Client: My target is the anti-sigma F factor from Bacillaceae: MDNEITLSFIAKSENEALARMVMSSFIAAIDPTIEELSEFKTVISEAVTNAIVHGYEEDGVGKIDIHAQRSDREIIVSIVDYGRGIQDVNQAREPLFTTKPEEERSGMGFTIMESFSDYVDIYSIPNRGTTVTITKKFVPIQESCRIV

My starting design is a 94-residue minibinder: SEEAIEKLEKMLERFAKAREKFQKEFEKLADVPIDSPEYRKLHQEFIQFQFASGRLVFRYIRALEGEDGGEEDEEEDKELEEEVERFERMLANQ

A model of the two together, with the target as the first chain:
């Protein structure tokens, strides 16, 4: 493990932007591509927004914790809330239609998180909270000598 | 190798069973406040478990891509085995 952080904040919408900025800085050391950085920021944004809006209804009181570890180019992030949780995780992750795999029934962005990550685990207990764990490998594909 | 992939798949099954046992342990604490020492301790163990699970996922993906058999991979596999055994012991004692 090369580095580890923990970030804690309350369920206010402004803290979504704060979380994005902190987590972007956390992965800066591995020099991600612009596309990789954008995808990671989207995943963090979706997971934190779920905690603020769906976990706590933006109550400005509930706590959200982010735990992150970086090793080489592999990132593991857990986003934790203690809010209302998810009644049926399997149902919440179902696609809305088979021809629109990036959309899911819940509107919580799990399909988008899954498409930008190597693995997403959703652990939730109704009325006790949700932990979303995201794993992503950053693979630098550099064309260091591309002359046209 | 095929042998490494089979060992990793068995380890994935052990992690999946441990995850279900974590759920049962959290259900035993349903009436315990989330800021209590008991709940915080179990939750800290669960976060450590999630990180170990993530490392196992990365290791399994490397094996499927044909990147295995090195001494560093063998050491990581041993460490992951020791971690799942620790979680299994902890969960069995409750």

How does it sit?

Consultant: The structures and binding effects, however plausible, are predictions rather than measurements. Two binder helices and their connecting loop lie across the target's strands. From helix 1, Arg19 forms a salt bridge with target Asp121, while Gln23 and Phe26 lean against target Tyr123. The loop's backbone hydrogen-bonds to target Arg128. Along helix 2, Phe46 meets target Tyr123 and Thr131, Phe51 lies by target His67, and Phe58 covers the area around target Ile76 and Thr135. This design is our reference until a candidate betters it.

Client: Might the candidate with Tyr39Arg and Phe46Leu be expected to bind more poorly?

Consultant: Yes, far poorer binding is expected. In helix 2, Leu46 still reaches target Tyr123 but loses Thr131. Arg39 brings a positive charge beside target Arg128, which loses its hydrogen bonds to the backbone of binder Leu29 and Val32. Charge repulsion and thinner packing could both contribute.

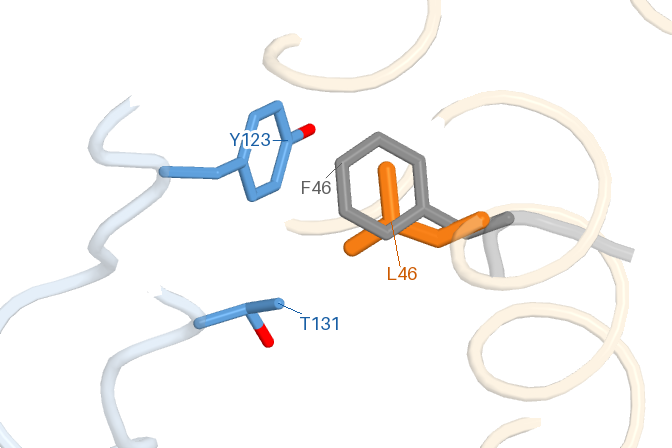
Phe46Leu is shown by target Tyr123 and Thr131, with the old side chain gray, the new one orange and target residues blue. These views use one predicted model apiece and draw its polar contacts as dashes; only those that persist from model to model count as bonds in the text.

Client: Is binding preserved, improved, or reduced following Ala30Gln and Arg55Lys?

Consultant: Preserved, by prediction, so the reference stays. Loop residue 30 bonds to target Arg128 through its backbone, which glutamine also supplies. Lys55 in helix 2 gives up arginine's hydrogen bond to target Gln69, suggesting that bond is dispensable.

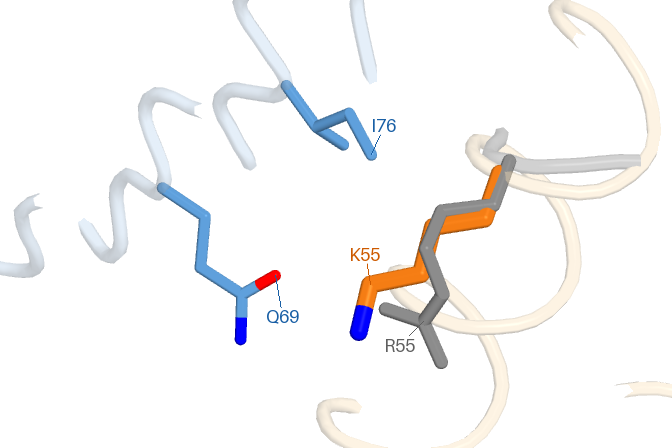
Arg55Lys is shown beside target Gln69 and Ile76.

Client: Is the candidate with Tyr39Ile and Gln50Arg an improvement over the reference?

Consultant: No, it's predicted to be a large step backward. In helix 2, Gln50 hydrogen-bonds to target Asp121 and Thr133; arginine makes a salt bridge with the former but leaves the latter. Ile39 only grazes target Arg128, and binder Phe26 comes off target Tyr123. The longer arginine may fit badly despite its complementary charge, though either edit could be responsible.

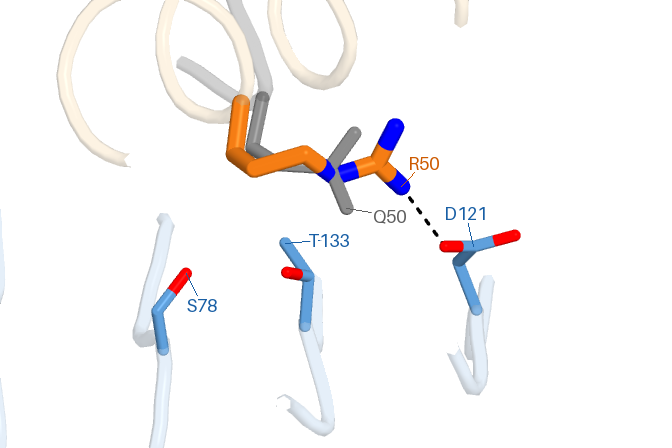
Gln50Arg appears with target Ser78, Asp121 and Thr133.

Client: Do Arg19Met and Phe26Leu weaken or strengthen binding?

Consultant: They weaken predicted binding. Uncharged Met19 stays against target Tyr123 but loses the salt bridge to Asp121 and a hydrogen bond to the Ile122 backbone. Phe26 rests on target Tyr123 and Ile125, whereas the smaller leucine merely brushes Ile125. Both edits plausibly loosen helix 1.

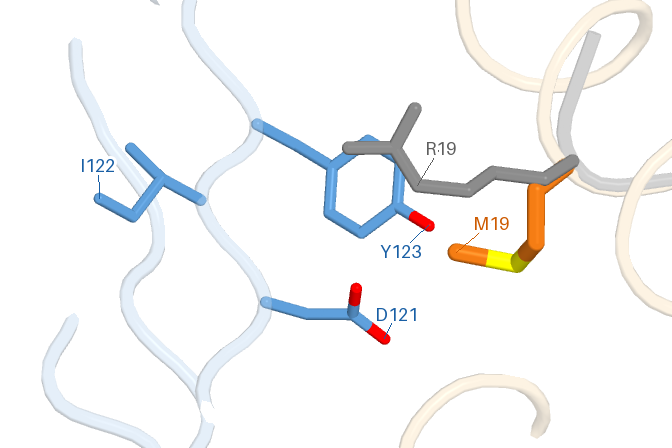
Arg19Met is drawn with target Asp121, Ile122 and Tyr123.

Client: Suppose Phe22Asn and Phe58Leu were present. Would this become a poorer binder?

Consultant: No, it should be about as good as before, and the reference stands. Residue 22 in helix 1 hardly meets target Tyr123 either way. Leu58 loses target Ile75 and Lys136 but keeps Glu74, Ile76, Thr135 and Lys137, so a smaller hydrophobic side chain seems adequate. Binder Glu65 and Glu67 also gain salt bridges to target Lys137.

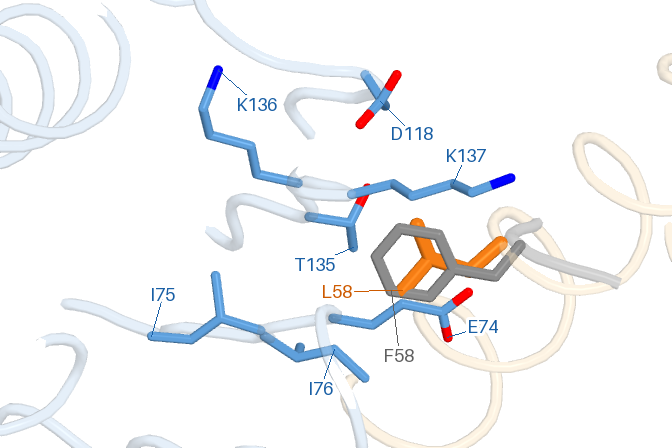
Phe58Leu is shown among target Glu74, Ile75, Ile76, Thr135, Lys136 and Lys137.

Client: Might the candidate with Gln23Arg and Tyr39Trp be expected to bind more poorly?

Consultant: No; it should bind better, and it becomes the reference. Arg23 keeps the contacts with target Tyr123 and adds a hydrogen bond to the Ser124 backbone. Trp39 settles against target Tyr82, which tyrosine only skims, and binder Glu67 pairs with target Lys137. Arginine's reach and tryptophan's broader ring may both help, but their effects can't be separated.

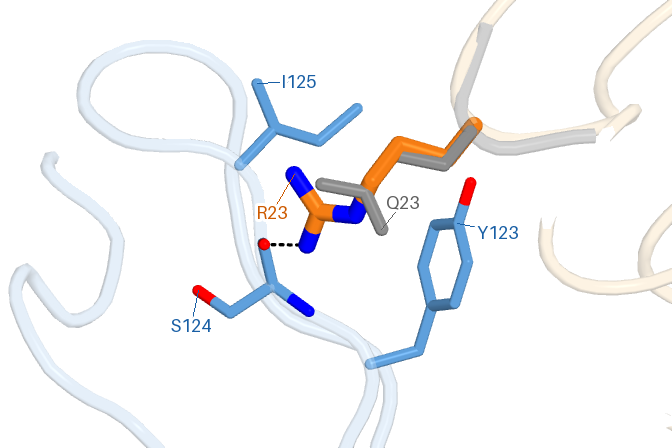
Gln23Arg appears beside target Tyr123, Ser124 and Ile125.

Client: Is binding preserved, improved, or reduced following Val32Asp and Phe46Ala?

Consultant: Sharply reduced, by prediction. The binder can't be placed reliably, so its new contacts are unknown. Alanine removes the ring that meets target Tyr123 and Thr131, possibly leaving a cavity, while aspartate might disturb the loop that holds target Arg128.

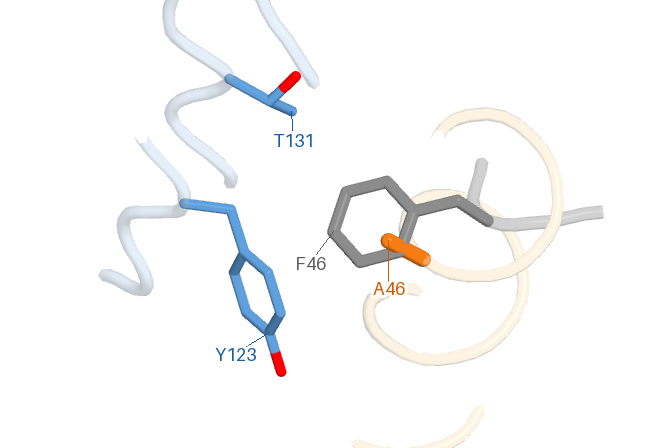
Phe46Ala is drawn with target Tyr123 and Thr131.

Client: Is the candidate with Phe22Lys and Phe46Trp an improvement over the reference?

Consultant: No, predicted binding takes a big step backward. Lys22 remains at the fringe of target Tyr123. Trp46 touches that tyrosine but loses target Thr131, and the contacts from binder Arg23 to target Ser124 and binder Trp39 to target Tyr82 disappear. The larger ring may be too bulky here, although the lysine could share the blame.

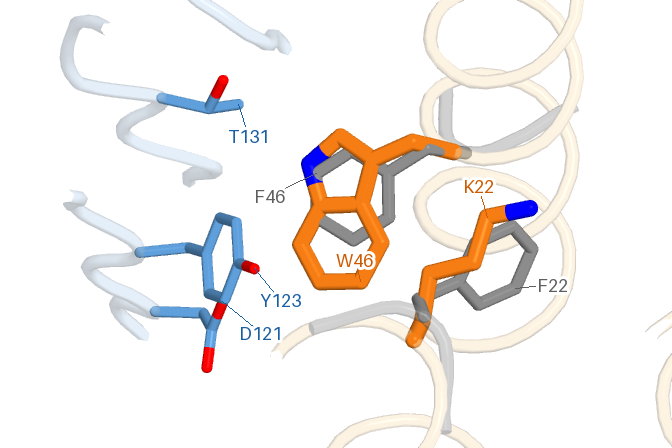
Phe46Trp and Phe22Lys are shown with target Asp121, Tyr123 and Thr131.

Client: Do Phe26His and Glu67Gly weaken or strengthen binding?

Consultant: Neither; computed binding is steady, and neither edit is kept. His26 retains contact with target Tyr123 and Ile125 and adds a hydrogen bond to the tyrosine, so a polar ring appears acceptable. Gly67, in a binder loop, forfeits the salt bridge to target Lys137. The effects may be small or may cancel.

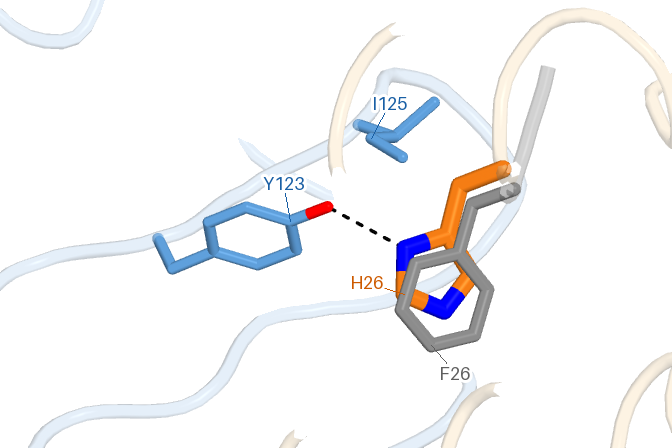
Phe26His appears next to target Tyr123 and Ile125.

Client: Suppose Arg23Glu and Phe51Ile were present. Would this become a poorer binder?

Consultant: Yes, a poorer one is predicted. Glu23 still touches target Tyr123, but the hydrogen bonds to it and to Ser124 are gone; unlike arginine, glutamate's side chain can't donate one. Ile51 keeps target Gln69 and Ile76 but loses His67 and Ala68, and binder Arg19 releases the target's Ile122 backbone. Either edit could account for the decline.

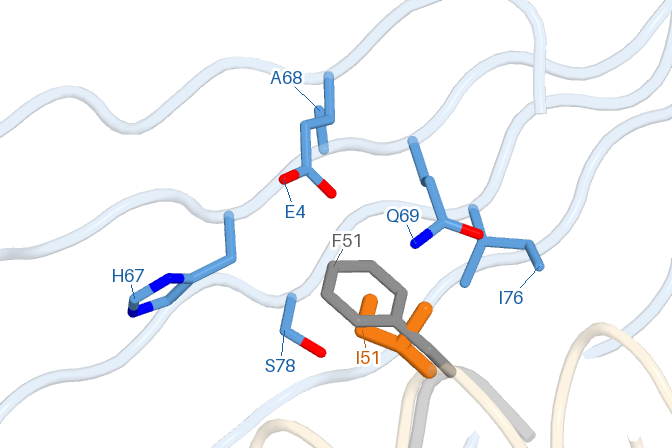
Phe51Ile is shown near target His67, Ala68, Gln69 and Ile76.

Client: Might the candidate with Phe46Leu and Ile47Val be expected to bind more poorly?

Consultant: Yes, much poorer binding is expected. Val47 preserves isoleucine's contact with target His67, while neighbouring Leu46 again misses target Thr131, and binder Arg23 no longer lies against target Tyr123. Since the valine changes little, position 46 is the likelier cause; phenylalanine's flat ring seems to span a gap that leucine can't.

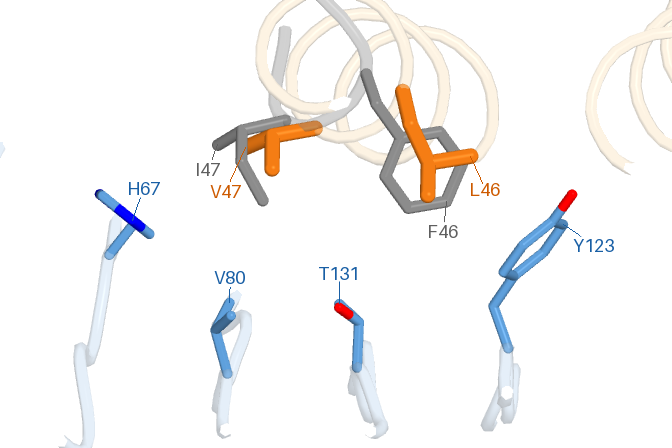
Ile47Val and Phe46Leu appear with target His67, Val80, Tyr123 and Thr131.

Client: Is binding preserved, improved, or reduced following Arg19Lys and Trp39Tyr?

Consultant: Reduced, in the prediction. Lys19 keeps the salt bridge to target Asp121 but not the bond to the Ile122 backbone; arginine's branched tip can serve both. The restored Tyr39 rests against target Arg128 instead of Tyr82. Either loss may matter, so charge alone may not be enough at position 19.

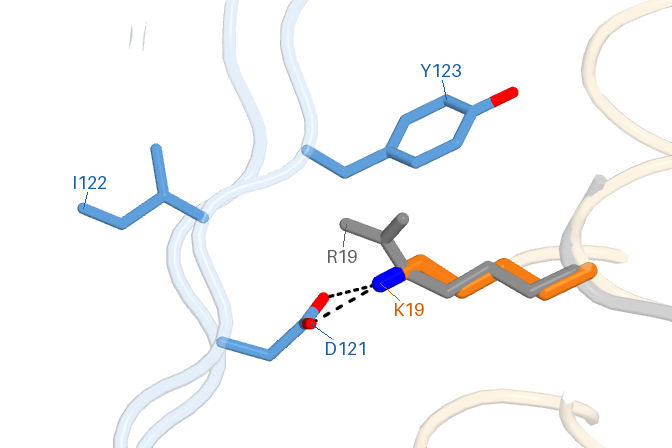
Arg19Lys is drawn beside target Asp121, Ile122 and Tyr123.

Client: Is the candidate with Arg19Gln and Arg23Gln an improvement over the reference?

Consultant: No, it's expected to be a major setback. The shorter, neutral glutamines make only glancing contact. The salt bridge to target Asp121 goes, along with hydrogen bonds to Ile122, Tyr123 and Ser124, which probably costs helix 1 much of its hold on that strand.

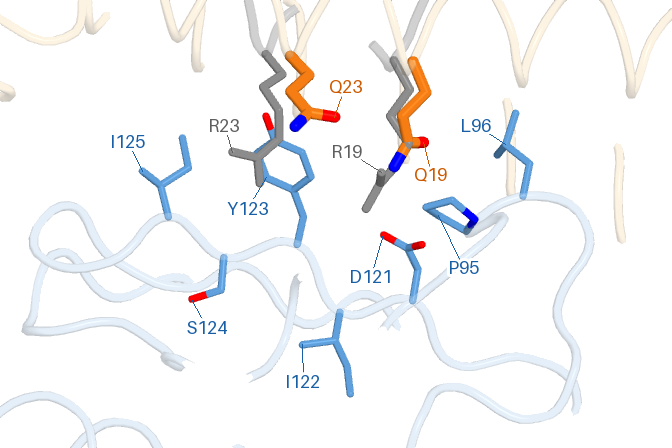
Arg19Gln and Arg23Gln are shown with target Leu96, Asp121, Ile122, Tyr123 and Ser124.

Client: Do Phe58Leu and Leu64Lys weaken or strengthen binding?

Consultant: They strengthen predicted binding, and both enter the reference. Leu58 again keeps target Glu74, Ile76, Thr135 and Lys137. Binder Phe51, Arg55 and Arg62 gain packing against target Ser78, Ile76 and Glu74, respectively, perhaps because helix 2 seats more closely. Residue 64 on that helix has no lasting target contact before or after. Since Phe58Leu brings no gain alongside Phe22Asn, the contacts don't fully explain this result.

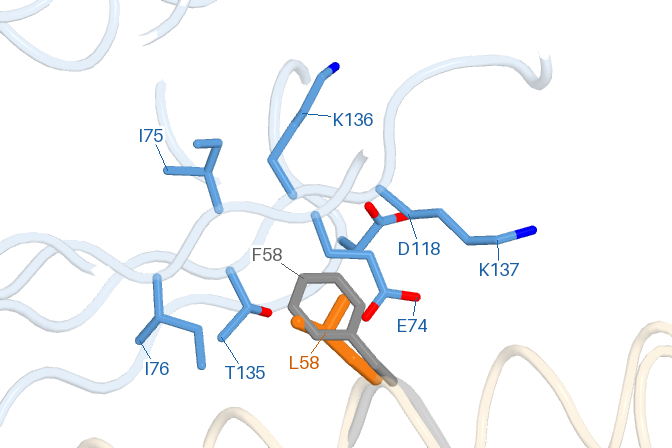
Phe58Leu appears amid target Glu74, Ile76, Asp118, Thr135 and Lys137.

Client: Suppose Gln50Ala and Phe51Leu were present. Would this become a poorer binder?

Consultant: No, it's modelled as about equally good, leaving the reference unchanged. Ala50 drops the hydrogen bonds to target Asp121 and Thr133. Leu51 holds target His67 and Gln69 but loses Ala68, Ile76 and Ser78. Those contacts seem expendable, so any harm from Gln50Arg more likely comes from bulk or charge than from missing hydrogen bonds.

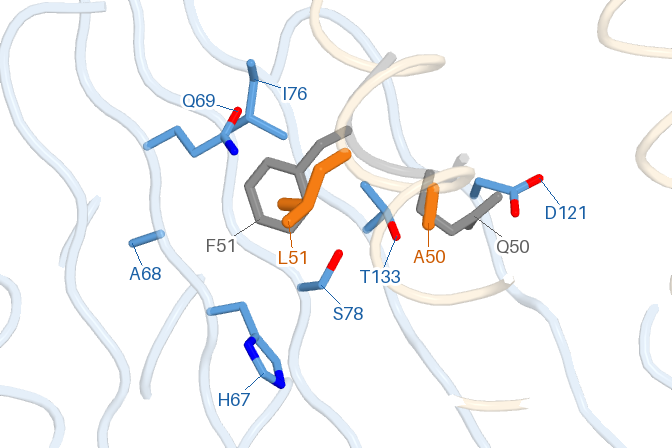
Phe51Leu and Gln50Ala are drawn with target His67, Gln69, Ser78, Asp121 and Thr133.

Client: Might the candidate with Phe51Leu and Asp68Gly be expected to bind more poorly?

Consultant: No; binding should be similar, so the reference holds. Leu51 again covers just target His67 and Gln69, apparently enough. Binder loop residue 68 has no stable target contact in either form. Binder Arg23 loses its backbone hydrogen bond to target Tyr123 at no evident cost.

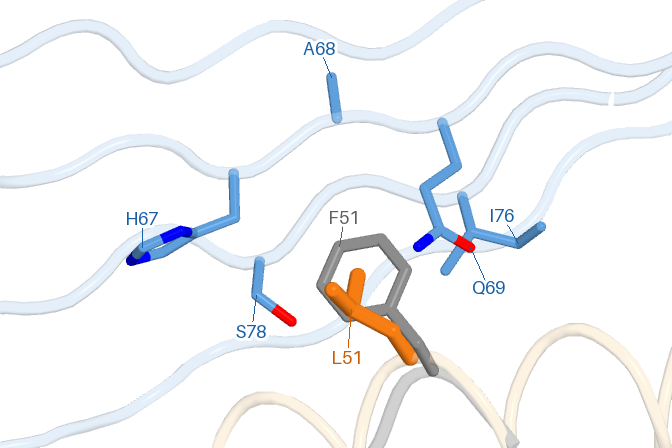
Phe51Leu is shown by target His67, Ala68, Gln69, Ile76 and Ser78.

Client: Is binding preserved, improved, or reduced following Phe51Leu and Val57Ile?

Consultant: Preserved, as computed, and neither edit is adopted. Here Leu51 meets target Gln69 and Ile76, suggesting that this patch accepts different arrangements. In helix 2, Ile57 sits against target Tyr119 as valine does, and its extra carbon brings no apparent benefit.

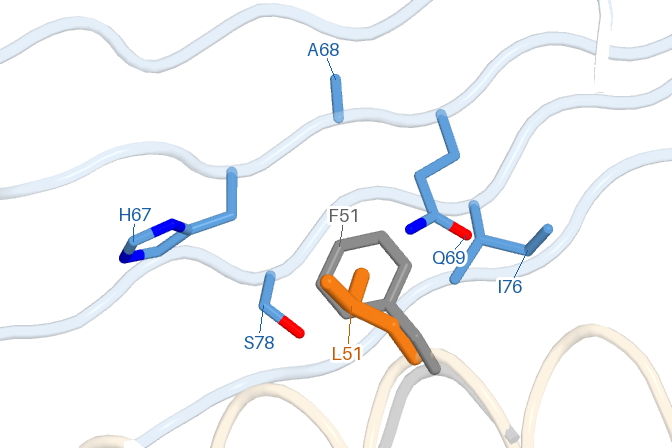
Phe51Leu appears with target His67, Ala68, Gln69, Ile76 and Ser78.

Client: Which design is best overall?

Consultant: The one carrying Gln23Arg, Tyr39Trp, Phe58Leu and Leu64Lys. It is predicted to bind better than the start, and its interface is modelled with confidence. Its sequence is: SEEAIEKLEKMLERFAKAREKFRKEFEKLADVPIDSPEWRKLHQEFIQFQFASGRLVLRYIRAKEGEDGGEEDEEEDKELEEEVERFERMLANQ

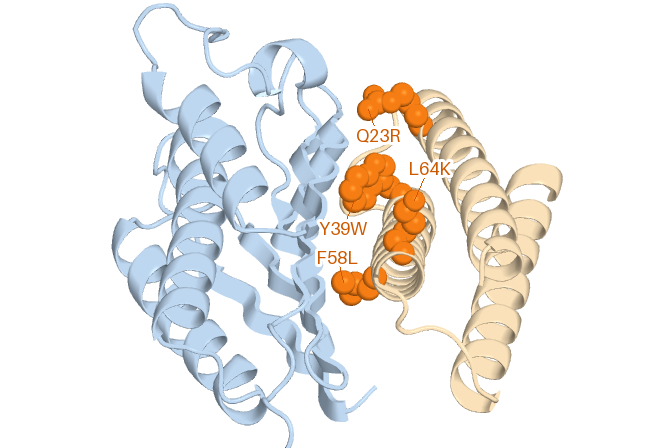
The whole final complex shows the target in pale blue, the binder in pale orange and side chains that differ from the start as orange spheres.

Client: What does this target want from a binder?

Consultant: Because the edits come in pairs, single-position preferences are inferences. The predictions chiefly favor a close fit around target Tyr123. That means phenylalanine at binder position 46, reaching target Thr131, and a ring at 26, either phenylalanine or histidine. They favor arginine at binder positions 19 and 23, the former pairing with target Asp121 and both hydrogen-bonding along that strand, and tryptophan at 39 against target Tyr82.

Farther along binder helix 2, the predictions are more tolerant: glutamine or alanine at 50, phenylalanine or leucine at 51 and 58, and valine or isoleucine at 57. They disfavor candidates that shrink or enlarge Phe46, replace Arg19, or put glutamate at 23, and they caution against arginine at 50, or at 39 beside the target's Arg128.